# Mutating a minibinder against a Bacteroidota sorting domain protein

The target is a secretion system C-terminal sorting domain-containing protein from Bacteroidota.

Target sequence: MDCPPAPKPFTDKCIQMHIESLQPMLVEDSSHLTVLDCTTGRLVLKVLDIQGRVAKTVVTSMEEGNQRIALNMSDLRSGVYVLNAFFRDSFIKSFRFTKQ

Starting binder sequence: SLDDNKEYSFSAEVTLVKNGKEVTQPITFGEITKKELRQLAKKLGKSEEDALFFSHYLQLMAYIKAVGNVKKIKVKADSKKLEKKLNKAVDKLL

Structure prediction before any mutation:
Amino acid sequence: MDCPPAPKPFTDKCIQMHIESLQPMLVEDSSHLTVLDCTTGRLVLKVLDIQGRVAKTVVTSMEEGNQRIALNMSDLRSGVYVLNAFFRDSFIKSFRFTKQ
Amino acid sequence: SLDDNKEYSFSAEVTLVKNGKEVTQPITFGEITKKELRQLAKKLGKSEEDALFFSHYLQLMAYIKAVGNVKKIKVKADSKKLEKKLNKAVDKLL
């Protein structure tokens, strides 16, 4: 996702959303995803197990600004997982977490 | 300790097939701290070096499976040994 050009800052790049954290990473029942500088659009979170199989998918509509998204993980078996985040169909970031 | 906060990450150049066309783009994968790496190594019964390989490999495998149209990946990592192992391992997934 490209931004329109802004007044030239240090890097000549526009500000884009980013995902700051997934906390806690030792998950009992839930965790939270912290998203900064977001715009409107579709966020898709795919949670994969160590075999690479999709264990769950979360789809949500993002608003402008900073948001903290609560994620229910109570339906996952204990184990190691990766959460992959896609915004407007583009990969943003991944997070490893452990379900207890 | 300050060493506990040291972060390990890696990046990759990924070639995707979208609408019959190849698109190559860089991606950076998430960090793991030294503290988290030690905890992971203990949980897996592995050395920290092996746990780091596992952590990076897991993220690459999860990306490949989740995206579904990955043709090629070229991994860049902090050590040449780890980079070589990761590239060899992911080539087998493709």

The structures and effects described here are all model predictions, and none has been tested in an experiment.

1. For Ala62→Arg in the binder, the predicted verdict was much worse binding than the parent, meaning the best design so far (here, the starting one). Ala62, on the binder's second helix, had rested against the target's Leu48 and Val82 while its backbone hydrogen-bonded to Asn84. With arginine there, the binder could not be placed reliably on the target. A long, charged side chain probably had no room where a methyl group had met two hydrophobic residues.

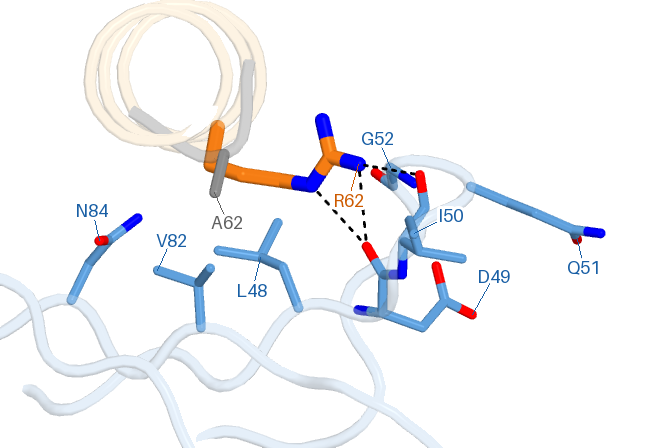
Ala62→Arg near the target's Leu48, Val82 and Asn84, with the old side chain in gray, the new one in orange and target residues in blue. Dashes in these pictures mark polar contacts in a single prediction; a bond that most other predictions lack is treated as absent in the text.

2. The Lys80→Glu mutant was expected to bind about as well as the parent. Position 80 lies on the binder's third helix, and neither side chain made lasting contact with the target, which probably explains why reversing the charge mattered so little. Contacts appeared elsewhere, between binder Ile32 and target Arg96 and between binder Lys43 and target Gly79, but brought no advantage. The parent stayed.

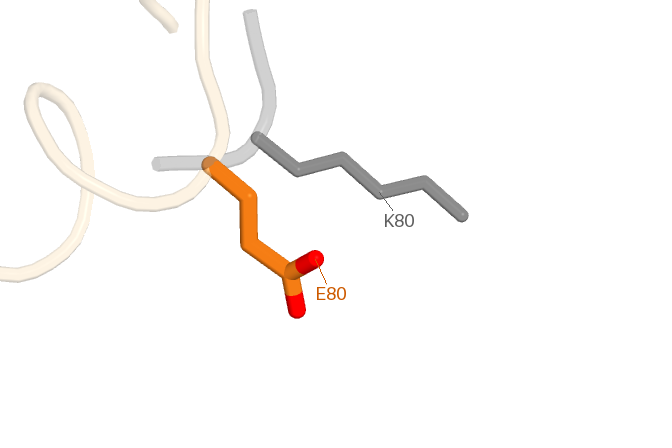
Lys80→Glu, with no target residue close enough to be drawn.

3. The computed call for Ser55→Val with Tyr63→Phe was a loss of binding. Both sit on the second helix, where Ser55 had only grazed the target's Arg96 and Tyr63 had leaned on its Phe91. The variant had no dependable binding geometry. Valine put a branched hydrophobic group beside a charge, and phenylalanine kept the ring but removed its hydroxyl. Either could have been responsible, and neither was kept.

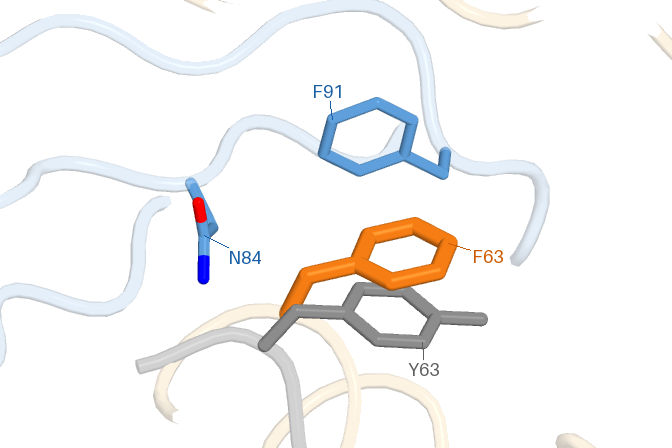
Tyr63→Phe with the target's Asn84 and Phe91.

4. With the parent as the baseline, Tyr63→Gln sharply lowered predicted affinity. Tyrosine had set its aromatic ring against the target's Phe91, and with glutamine the position of the whole binder became uncertain. A flexible, polar amide is a poor substitute for a broad, flat ring, so the loss of that aromatic contact was a likely cause. The mutation was dropped.

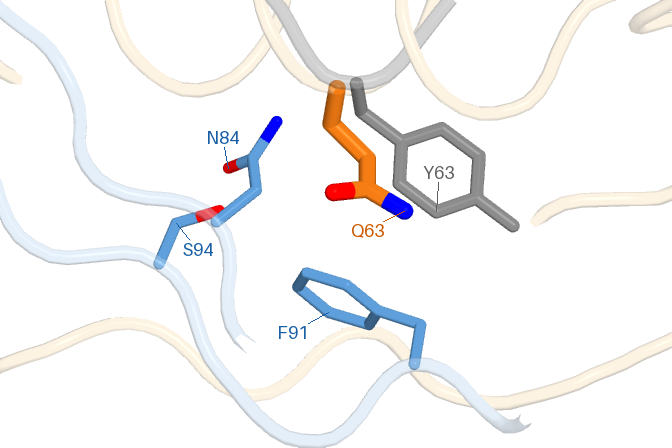
Tyr63→Gln with the target's Asn84, Phe91 and Ser94.

5. The variant carrying Ser55→Leu and Met61→Leu showed a loss in modelled affinity. In the parent, Ser55 was just within reach of the target's Arg96, and Met61, further along the second helix, lay against its Ile50 and Gln51. No convincing complex emerged for the variant. Leucine offers no charge to pair with arginine, and its branched shape may have fitted less well than methionine's, but the two effects could not be separated. The parent was retained.

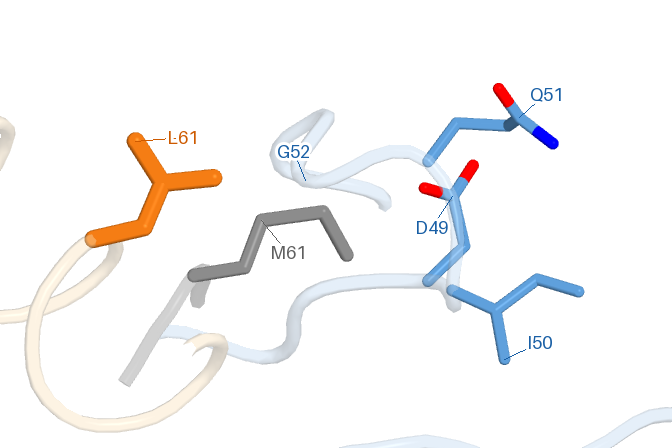
Met61→Leu with the target's Asp49, Ile50, Gln51 and Gly52.

6. For Lys43→Met, the verdict was that predicted binding held steady. Lys43, on the binder's first helix, had touched the target's Thr98, and methionine did the same. That suggests the contact relied on the hydrocarbon part of the side chain more than on its charge. The binder's Met61 lost touch with target Ile50 at no apparent cost, and the parent remained in place.

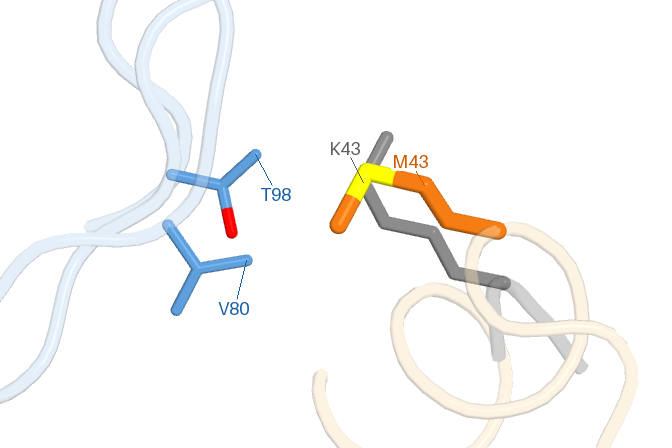
Lys43→Met with the target's Val80 and Thr98.

7. The mutant combining Leu58→Trp and Tyr63→Phe was predicted to bind less tightly than the parent. Leu58, on the second helix, had nestled against the target's Ile50 and Val82, and Tyr63 against its Phe91. With both changed, the binder found no well-defined position. Tryptophan may have been too bulky for the space leucine filled. However, Tyr63→Phe also featured in the third variant, so the missing hydroxyl was a suspect too. Both mutations were discarded.

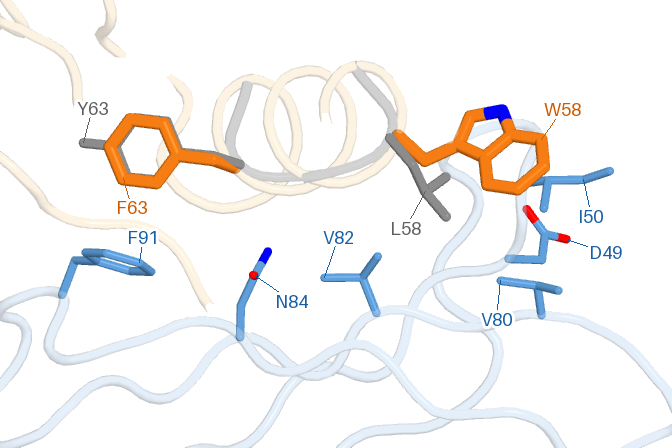
Leu58→Trp and Tyr63→Phe with the target's Ile50, Val82, Asn84 and Phe91 among the surrounding residues.

8. The computed binding call for Glu31→Arg was essentially no change. Glu31, in a binder loop, had formed a salt bridge with the target's Lys93, and arginine instead brought two positive charges close together. That would ordinarily be unfavorable, so the contacts did not explain the result. Perhaps water screened the pair, or the bridge had contributed little to begin with. Glutamate stayed.

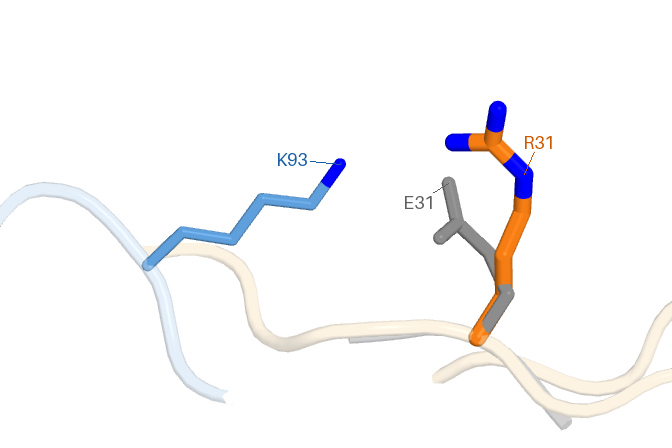
Glu31→Arg beside the target's Lys93.

9. Measured against the parent in the model, Ser55→Asp raised predicted affinity. Where serine had merely brushed the target's Arg96, aspartate pressed against it and formed a salt bridge. A short acidic side chain on the second helix appeared well placed to meet the arginine's positive charge, something the valine and leucine tried earlier could not supply. This variant became the parent.

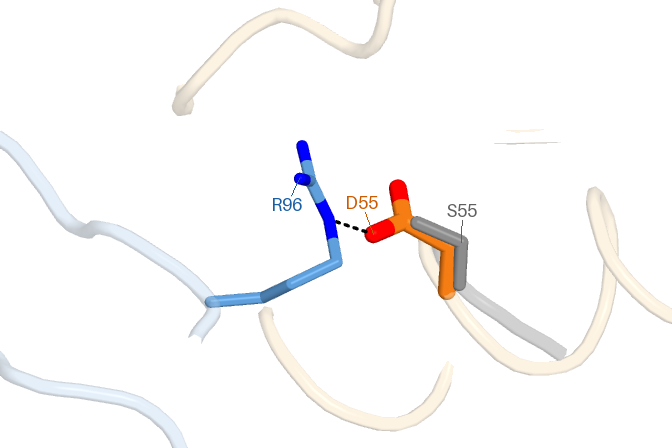
Ser55→Asp beside the target's Arg96.

10. The variant with Ile32→Met and Glu36→Leu came out with lower predicted affinity. Both positions kept their partners: loop residue 32 still met the target's Arg96, and residue 36, on the first helix, still met its Met25. The differences lay nearby in the binder's loop. Gly30 gained a backbone hydrogen bond to target Arg96, but Phe29 lost its contact with target Phe91 and Glu31 lost its salt bridge to target Lys93. The loop may have shifted unfavorably, though neither mutation could be singled out. Neither was carried forward.

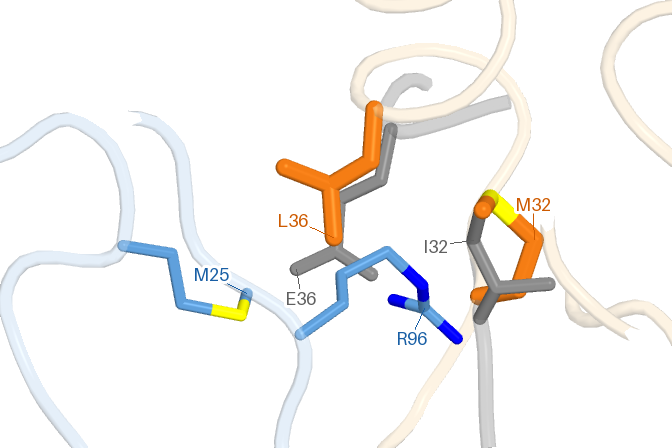
Glu36→Leu and Ile32→Met with the target's Met25 and Arg96.

11. The modelled verdict on Lys65→Thr was weaker binding. In this parent, Lys65 on the second helix only skimmed the target's Leu48 and Gly52, whereas threonine sat more firmly on Leu48. The contacts therefore did not account for the loss. Threonine branches close to the backbone and is less comfortable in a helix than lysine, which may have outweighed the closer fit. Lysine was kept.

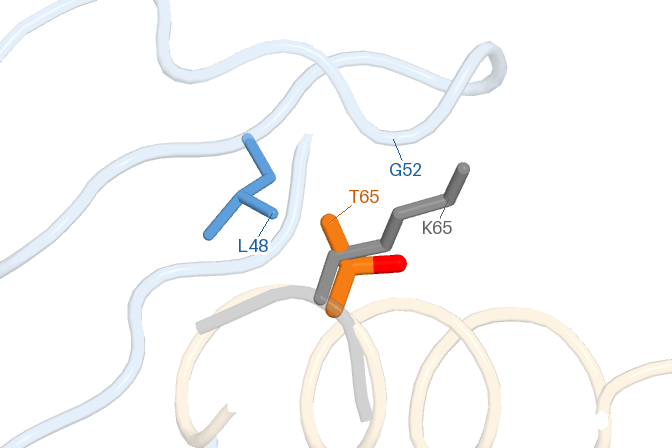
Lys65→Thr with the target's Leu48 and Gly52.

12. The Tyr63→Gln mutant, this time made from the parent containing Asp55, was expected to bind far less tightly than that parent. Once again, removing the ring that met the target's Phe91 left the binding geometry unresolved. The new salt bridge to target Arg96 apparently could not compensate, and tyrosine stayed.

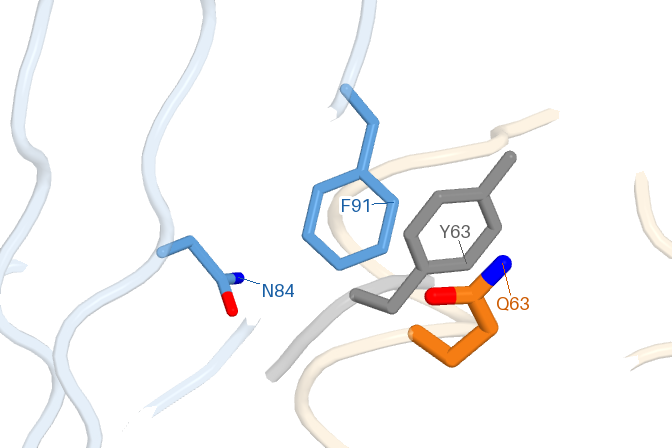
Tyr63→Gln with the target's Asn84 and Phe91.

13. The call for Tyr63→Asn was a large loss in predicted binding. Asparagine is shorter than glutamine and likewise has no ring to offer the target's Phe91, and the binder again could not be positioned with confidence. Both amides had now fared much worse than tyrosine, suggesting that hydrogen-bonding ability alone was not enough here. The parent was unchanged.

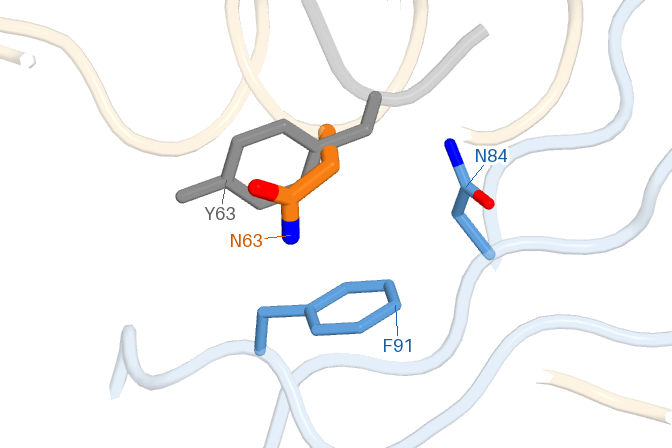
Tyr63→Asn with the target's Asn84 and Phe91.

14. Relative to the parent, Glu36→Asp together with Ala66→Ser greatly raised predicted affinity. On the first helix, Glu36 had lain against the target's Met25, while the shorter aspartate made only glancing contact with Met25 and Arg96. On the second helix, Ala66 had touched target Phe86 and made a backbone hydrogen bond to target Lys46. Serine instead met target Leu48 and hydrogen-bonded to Asn84. Adding a hydroxyl with little extra bulk plausibly suited this partly polar spot, but neither mutation was tested alone, so the gain belonged to the pair. Both went into the new parent.

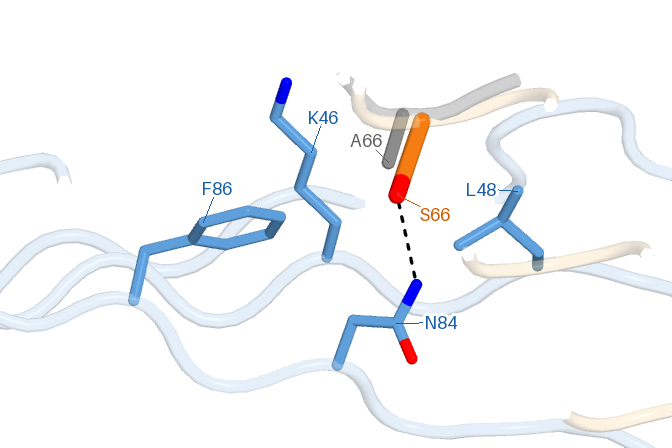
Ala66→Ser with the target's Lys46, Leu48, Asn84 and Phe86.

15. The Phe54→Glu variant showed a drop in computed affinity. Phe54, on the second helix, had covered the target's Val80, whereas glutamate made no sustained contact with the target. The binder's Lys43 also lost its contact with target Thr98. Replacing a hydrophobic ring with a charge probably left Val80 without a suitable partner and loosened that edge of the interface. Phenylalanine was retained.

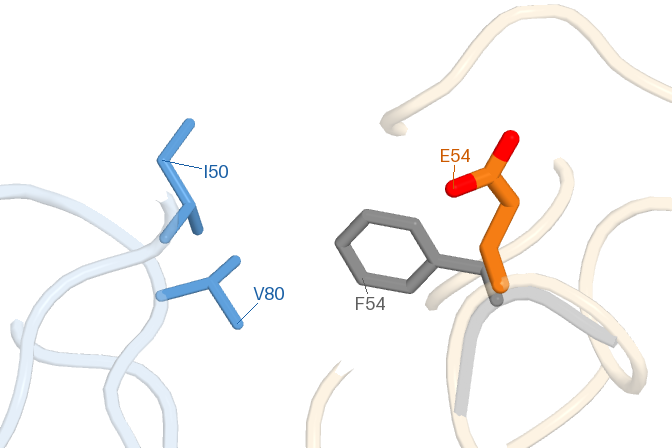
Phe54→Glu with the target's Ile50 and Val80.

16. For Met61→Phe, the predicted verdict was improved binding. Methionine had touched the target's Ile50, Gln51 and Gly52, and phenylalanine kept the contacts with Gln51 and Gly52. Elsewhere, binder Gln59 gained a contact with target Arg96, while binder Ser66 lost its contact with target Leu48. These exchanges did not clearly explain the gain. Glycine leaves the backbone exposed, so a flat ring may have lain on this loop better than methionine or the leucine tried earlier. The mutation was kept.

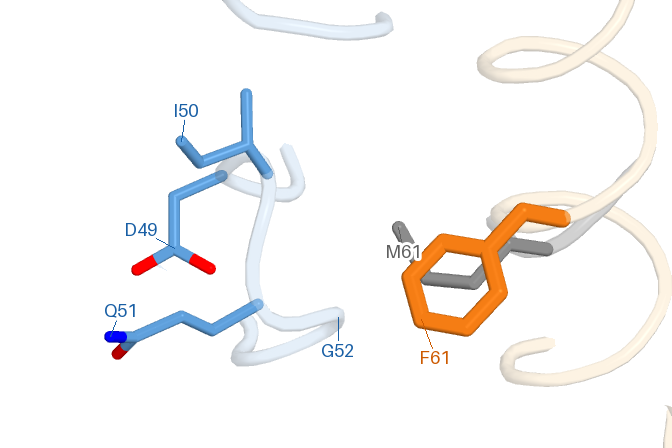
Met61→Phe with the target's Asp49, Ile50, Gln51 and Gly52.

The best design overall carried Glu36→Asp, Ser55→Asp, Met61→Phe and Ala66→Ser. It was predicted to bind far better than the starting design, with a confidently modelled interface.

Final binder sequence: SLDDNKEYSFSAEVTLVKNGKEVTQPITFGEITKKDLRQLAKKLGKSEEDALFFDHYLQLFAYIKSVGNVKKIKVKADSKKLEKKLNKAVDKLL

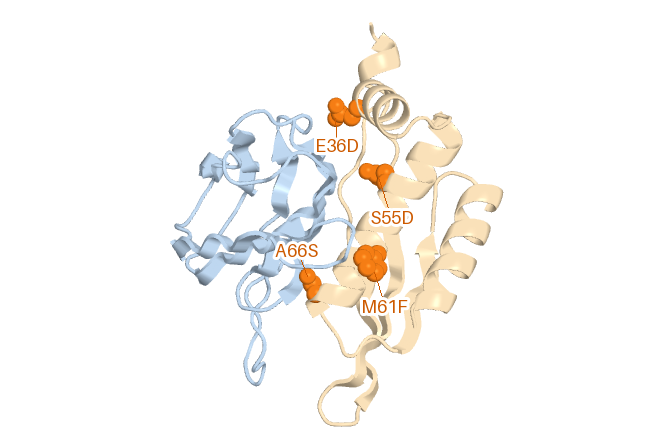
The final complex, with the target in pale blue, the binder in pale orange and the side chains that differ from the start as orange spheres.

For this target, the predictions favored an interface carried mainly by the binder's second helix, lying across the target's strands. They favored a small residue at binder position 62 against target Leu48 and Val82, tyrosine at 63 against target Phe91, and phenylalanine at 54 over target Val80 and at 61 on the Gln51–Gly52 loop. In the final model, binder Leu58 covered target Ile50 and Val82, binder Val67 met target Phe86, and binder Ile27 and Phe29 joined Tyr63 around target Phe91.

Among polar contacts, the clearest predicted preference was an aspartate at binder position 55 to pair with target Arg96. Binder Ser66, hydrogen-bonded to target Asn84, was favored in combination with Asp36, and binder Gln59 supplied a hydrogen bond to target Ser94. Binder positions 31, 43 and 80 tolerated the charge changes tried.

The predictions argued most strongly against arginine at binder position 62 and amides at 63, and also against glutamate at 54 and threonine at 65. Valine or leucine at 55, tryptophan at 58, leucine at 61 or 36, methionine at 32 and phenylalanine at 63 were disfavored only in pairs, so their individual costs remained uncertain.